Designing an antibody Fv against a bacterial ThiS family protein

Our starting design is an antibody Fv that sits across a strand, a helix and the neighbouring loops of a bacterial ThiS family protein.

Target: MRINLKSNYLLLGSINIDSIDLDVAEITLKELVRIISNRSTTSASLEYLNSDGTKLQPVFEVHVNGRILDLCENGVDTVLRDRDTVDFYLEPPYGG

Starting design: VH: QVQLKESGPDLVQPSQTLSLTCTVSGFSLTDYPVHWVRQPPGKGLEWVGTLFIDGDTSYNSALKSRLSISRDTSKNQVFLKLSSLETEDTAMYYCTRDITNGNIILGASYWGQGTSVTVSS VL: DIQMTQTTSSLSASLGDRVTFSCRASQDVDDQLNWYQQKPDGTVKLLIFYASIKPSGVPSRFSGSGSGTDYSLTIANLEQEDFATYFCQQTYNGEPTFGSGTKLEIK

Here is the predicted structure of the unmutated complex.
Amino acid sequence: MRINLKSNYLLLGSINIDSIDLDVAEITLKELVRIISNRSTTSASLEYLNSDGTKLQPVFEVHVNGRILDLCENGVDTVLRDRDTVDFYLEPPYGG
Amino acid sequence: QVQLKESGPDLVQPSQTLSLTCTVSGFSLTDYPVHWVRQPPGKGLEWVGTLFIDGDTSYNSALKSRLSISRDTSKNQVFLKLSSLETEDTAMYYCTRDITNGNIILGASYWGQGTSVTVSS
Amino acid sequence: DIQMTQTTSSLSASLGDRVTFSCRASQDVDDQLNWYQQKPDGTVKLLIFYASIKPSGVPSRFSGSGSGTDYSLTIANLEQEDFATYFCQQTYNGEPTFGSGTKLEIK
């Protein structure tokens, strides 16, 4: 499976990556953001999930295939499919 | 189809240098890390080292002074060299590919069949 | 160096049983915990990575759980091919370490 990544910030610190390849049948958004947090190359790692891992921290806005996560029925438990695109925004992009 | 195959001598003497080759197909060494893992007879698995996609390496700290991992990307080959061999280096040696792309160790998803190495005088 | 402890060296079970394997890390590994199966012929397979994620082709009867220092692998409805040795592995600090393994034997 390949997941396409877009962001308004350096998603993995100074490393510019536009996809993650994984040999899995499915992965949730929660699982993806945990893997992304682990792959950070900056000393200021971003914590995407709240302390109990049930939702995104408020500073993040995430879209799955152009649809804001608030409109996705399962939130961070949204199942991703091969070639899905996940867009990450830090501090809503339109205010910036 | 992803495949990895180890090759090298099956019997070596103490103090010599072990040289193993891992030949890969179905992926590029510039896309996925390769890990070397060994298993002494009747014992558990031990990570030996990792070759990353940029040619950097990470080594088991206990082996680091005797260990070199390198590649020939054009031949799809990864090399393991372990110098000053001891009988404790007797093991099955596996080469493996990580489950994910990039400079990370996430998990070894593809394994070669392994090659048996005996260090004996 | 992070030590991985599998205190049980062997388990006995029957076909159709549910079994659980335990693994303890010497420190919090932030869910960077894998499970491998090694069959008697030496074949090794990644069953679980990142504590709970299954690679493609791993049967639904396998599941991983846990957090912090304590992790588990569960096999529901044991089948003949499941009698093997199971290793946990942490990947937290860039020097992966394995547990000593737990052998699953037929009862």

Numbering is sequential along each chain. Binder residues carry VH or VL; all others are the target's. CDR-H3 follows the strand at Asp21, VH Arg97 pairs with Asp23, and VL covers Val24 and the helix bearing Glu31, Arg34 and Ile35. Every structure and binding outcome here is computed, not measured. Each variant is built on the best design so far, the reference.

1. We begin with VH N101T, VH L106F and VL D31G. VH Asn101 hydrogen-bonds to Asp21's backbone and Arg39, VH Leu106 grazes Leu22, and VL Asp31 salt-bridges Arg34. Predicted binding is severely impaired. No reliable pose emerges; losing those polar anchors is a plausible cause.

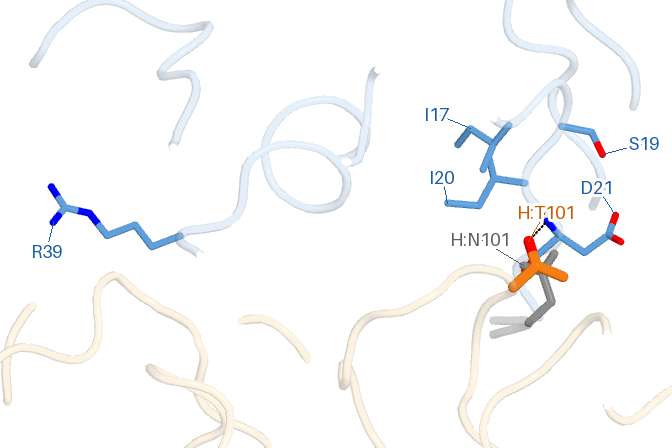
VH N101T near Asp21 and Arg39, with the old side chain gray, the new orange and target residues blue. Each close-up shows one of several predicted models, with close polar atoms joined by dashes; a bond that most other predictions lack is treated as absent in the text.

2. Next come VH Y110N and VL F49I. VH Tyr110 hydrogen-bonds to Asp23, and VL Phe49 rests on Leu22 and Val24. Estimated affinity is close to the reference's. Both contacts fade, but VH Ile99 reaches Leu22 and VL Ser56 adds a bond to Asp23, perhaps compensating. The reference stands.

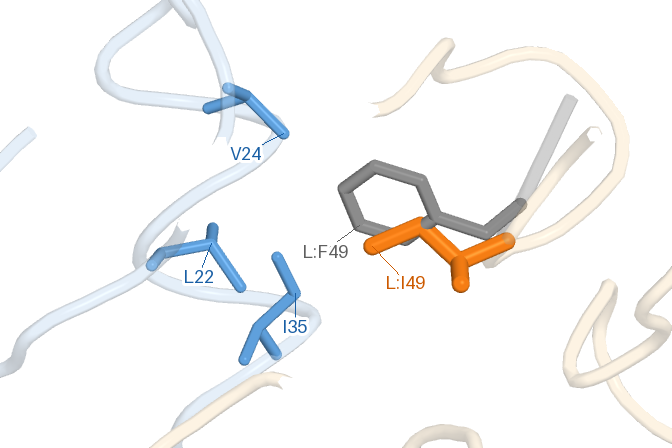
VL F49I near Leu22 and Val24.

3. VH I99L and VL I53R replace isoleucines lying against Asp23 and Glu31, respectively. The prediction comes out worse. VH Leu99 still meets Asp23, and VL Arg53 gains a salt bridge to Glu31. Bonds lost elsewhere, to Asp23 and Arg34's backbone, may offset that attractive pairing.

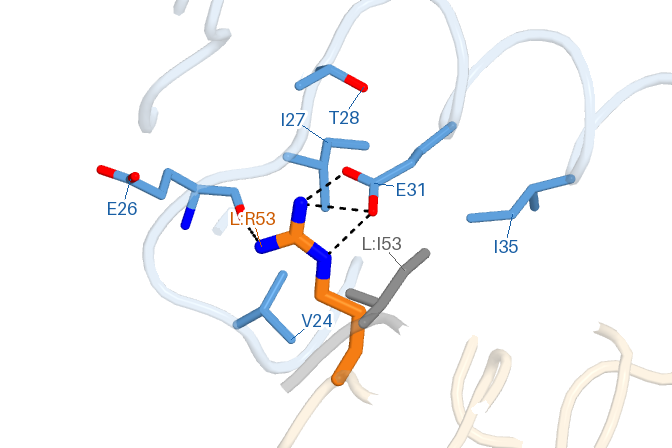
VL I53R near Glu26, Ile27 and Glu31.

4. Now take VH Y110I, VL F49P and VL S56T. VH Tyr110 bonds to Asp23, VL Phe49 covers Leu22 and Val24, and VL Ser56 hydrogen-bonds along the Asp23–Ala25 backbone. Modelled binding is impaired. VH Ile110 and VL Pro49 lose contact, while VL Thr56 holds only Asp23, suggesting a looser grip on this loop.

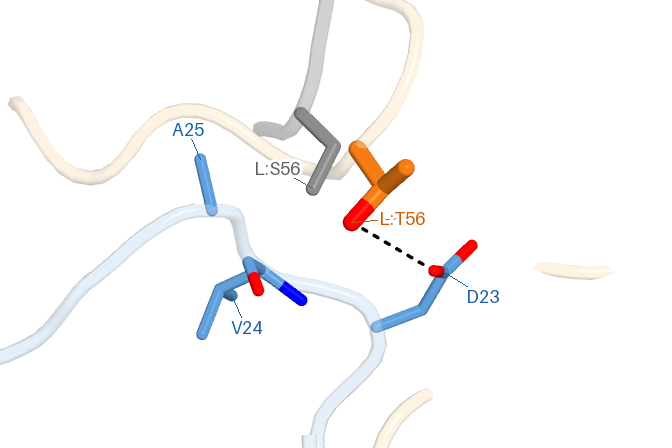
VL S56T beside Asp23, Val24 and Ala25.

5. VH R97Y and VH Y110M change Asp23's salt-bridge and hydrogen-bond partners, while VL I53V shortens the side chain against Glu31. Estimated affinity is lower than the reference's. VL Val53 still touches Glu31, but neither new VH residue engages the target. Asp23's carboxylate probably misses its positive partner.

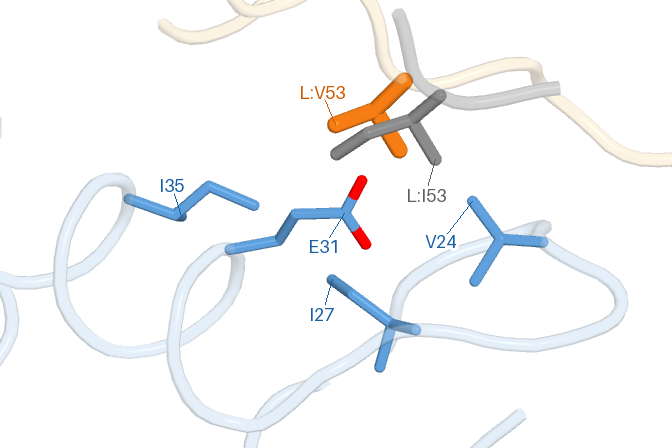
VL I53V near Glu31 and Ile35.

6. Consider VL Q32F and VL P55S. VL Gln32 hydrogen-bonds to Asn38; VL Pro55 skims Asp23 and Val24. This variant is predicted to fare worse. VL Phe32 lies against Ile35 and Asn38, but its ring cannot replace the amide's hydrogen bond. That may matter, as may backbone bonds lost at Arg34 and Asp23.

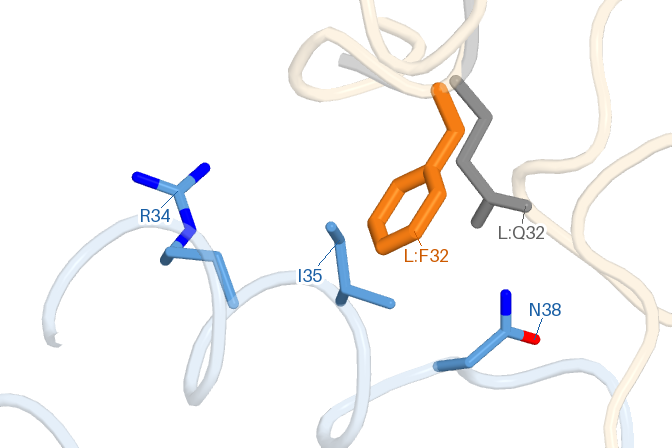
VL Q32F near Ile35 and Asn38.

7. Here we combine VH Y32R, VH T100G and VL Q32N. VH Tyr32 grazes Asp21, VH Thr100 bonds to Asp21's backbone and Arg39, and VL Gln32 bonds to Asn38. Predicted binding is preserved. VH Arg32 salt-bridges Asp23, while VH Gly100 and VL Asn32 make only glancing contact. Gains and losses may cancel, and the reference stays.

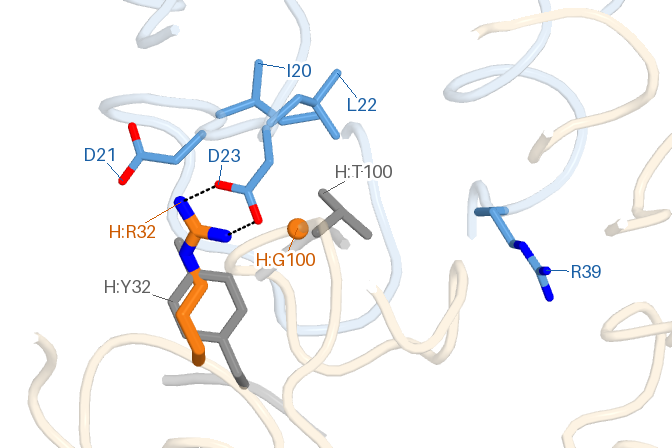
VH T100G and VH Y32R near Asp21, Asp23 and Arg39.

8. VH I104Q and VL F49Y alter residues resting on Arg39 and on Leu22 and Val24, respectively. Estimated affinity falls below the reference's. VH Gln104 only brushes its neighbours, and VL Tyr49 keeps Val24 but loses Leu22. The added polar groups seem not to repay the lost packing.

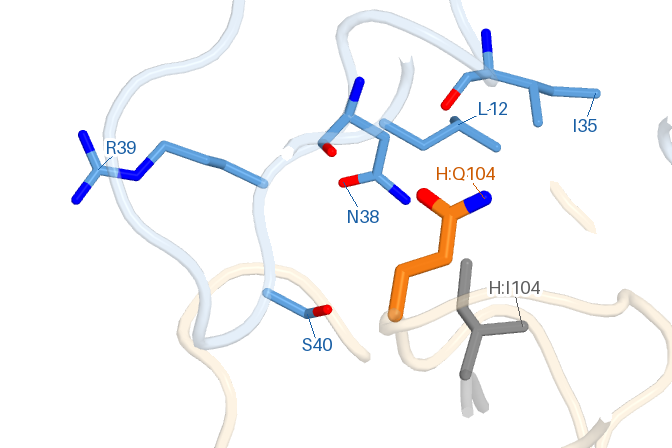
VH I104Q near Asn38, Arg39 and Ser40.

9. We turn to VH N101D and VL Y50R. VH Asn101 bonds to Asp21's backbone and Arg39; VL Tyr50 lies on Arg34 and Ile35, bonding to Arg34's backbone. The prediction is about equivalent. VH Asp101 keeps hold of Asp21 and salt-bridges Arg2. VL Arg50 bonds to Asn38 but brings positive charge beside Arg34, possibly cancelling the gains. Neither edit is kept.

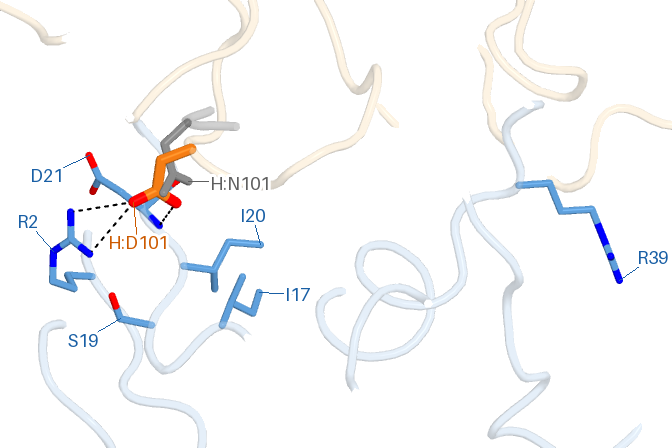
VH N101D near Arg2, Ile20 and Asp21.

10. VH G102N and VH S109N enlarge a glycine that skims Arg39 and a serine with no steady contact. Modelled binding is preserved. VH Asn102 reaches Leu12 and Ile17, and VH Asn109 bonds to Asp23. An amide may gain little among hydrophobic neighbours, and the reference is unchanged.

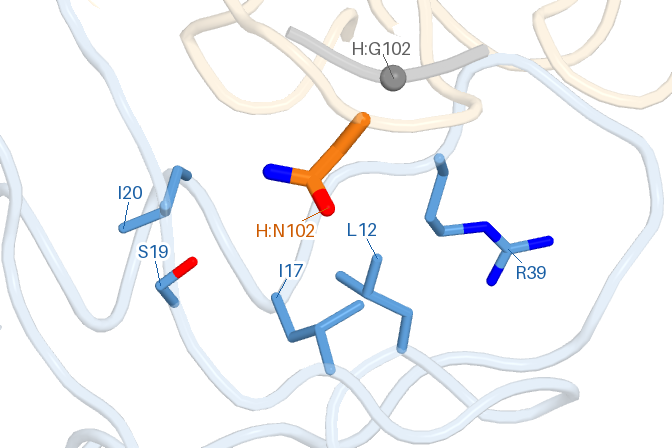
VH G102N near Leu12 and Ile17.

11. Next are VH I99K, VL I53E and VL K54I. VH Ile99 meets Asp23, VL Ile53 meets Glu31, and VL Lys54 grazes Val24. Estimated affinity is far lower than the reference's. Without a trustworthy pose we can only guess: VL Glu53 may repel Glu31, or VH Lys99 may fit poorly.

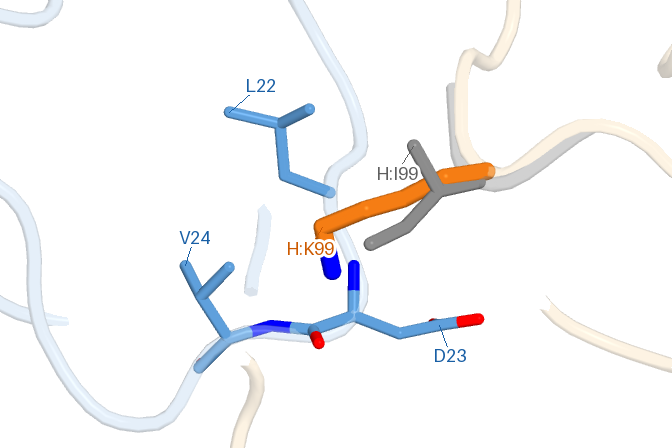
VH I99K near Leu22, Asp23 and Val24, laid onto the earlier design's pose.

12. Now we try VH I99V, VL Y50F and VL P55V. VH Ile99 touches Asp23, VL Tyr50 covers Arg34 and Ile35 with a bond to Arg34's backbone, and VL Pro55 skims Asp23 and Val24. The prediction is better, making this the reference. VH Val99 adds a backbone-to-backbone bond with Asp23, which VH Ser109 also engages. VL Phe50 gives up its hydrogen bond but spreads onto Asn38, and VL Val55 remains peripheral. A closer fit around Asp23 may help, though the edits share the credit.

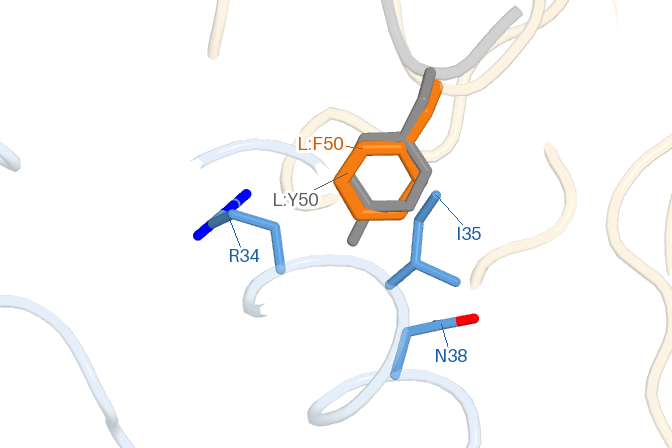
VL Y50F against Arg34, Ile35 and Asn38.

13. We pair VH Y32R with VH G102L. VH Tyr32 now rests on Asp21, while VH Gly102 skims Arg39. Predicted binding is improved, and both edits carry forward. VH Arg32 salt-bridges Asp23, VH Leu102 settles on Ile20, and VH Ile104 shifts from Arg39 to Thr41. Charge pairing and hydrophobic packing plausibly work together.

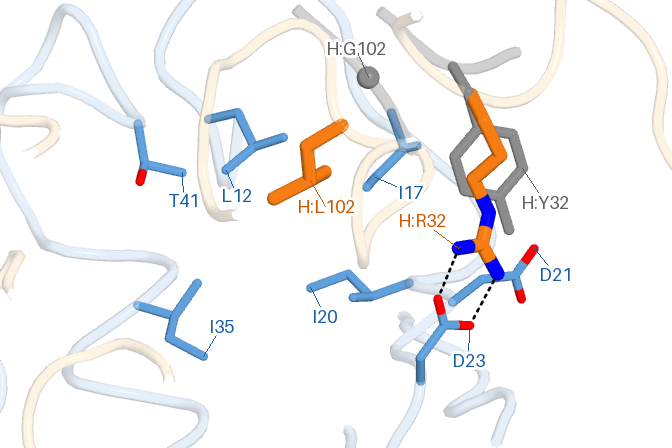
VH G102L and VH Y32R near Ile20, Asp21 and Asp23.

14. Take VH I53L, VL Q32N and VL P96T. Of the old residues, only VL Gln32 steadily touches the target, bonding to Asn38 and Ser40. Estimated affinity is higher, so this becomes the reference. VL Asn32 retains those bonds with a shorter side chain, and the other new residues stay clear. The contacts do not explain the gain.

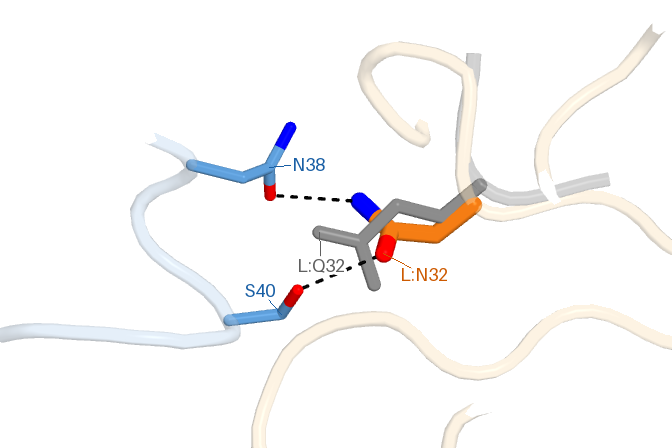
VL Q32N beside Asn38 and Ser40.

15. VH D98L, VL S52D and VL S56D replace residues that graze Asp23, graze Glu31 and bond along the Asp23–Ala25 backbone, respectively. The prediction is far worse. VH Leu98 stays marginal. VL Asp52 salt-bridges Arg34 but sits near Glu31, and VL Asp56 loses serine's bonds to Val24 and Ala25. Charge repulsion and the missing hydroxyl are likely contributors.

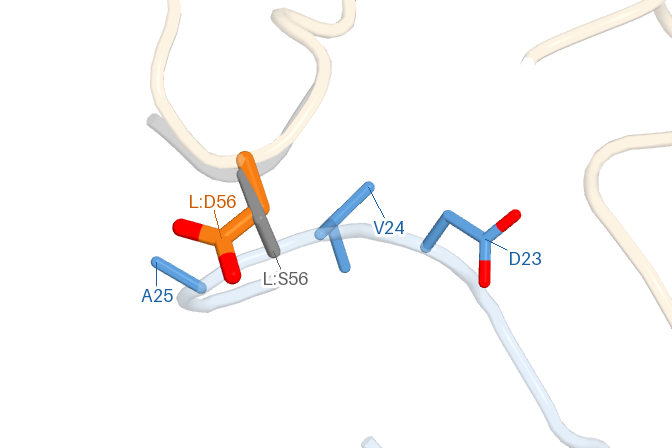
VL S56D beside Asp23, Val24 and Ala25.

The best design overall is variant 14, predicted to bind far better than the start, with a confidently modelled interface. It carries VH Y32R, I53L, I99V and G102L, and VL Q32N, Y50F, P55V and P96T.

Final design: VH: QVQLKESGPDLVQPSQTLSLTCTVSGFSLTDRPVHWVRQPPGKGLEWVGTLFLDGDTSYNSALKSRLSISRDTSKNQVFLKLSSLETEDTAMYYCTRDVTNLNIILGASYWGQGTSVTVSS VL: DIQMTQTTSSLSASLGDRVTFSCRASQDVDDNLNWYQQKPDGTVKLLIFFASIKVSGVPSRFSGSGSGTDYSLTIANLEQEDFATYFCQQTYNGETTFGSGTKLEIK

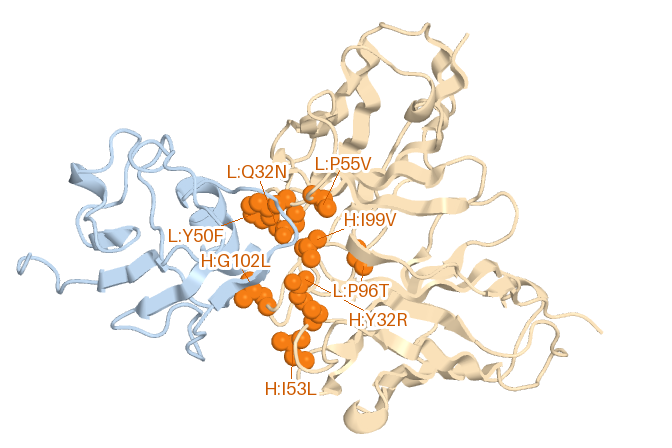
The final complex, with the target pale blue, the binder pale orange and side chains that differ from the start as orange spheres.

So what does this target want? The edits came in groups, so individual preferences are inferences. The predictions favor surrounding Asp23 with positive charge, from VH Arg32 and VH Arg97, and with hydrogen bonds, from VH Ser109 and the backbone of a compact VH Val99. They favor small polar residues along exposed backbone: VH Thr100 and VH Asn101 at Asp21, and VL Ser56 at Val24 and Ala25.

Hydrophobic side chains suit the patches nearby: VH Leu102 on Ile20, VL Phe49 on Leu22 and Val24, and VL Phe50 and VL Ile53 against the helix. Arg34 takes acidic partners in VL Asp30 and VL Asp31, while Asn38 and Ser40 take an amide at VL 32.

The predictions argue against acids near Glu31, longer side chains at VH 99, and replacing VH Arg97 or VL Ser56. A new salt bridge alone is no guarantee, especially when existing hydrogen bonds are lost along the way.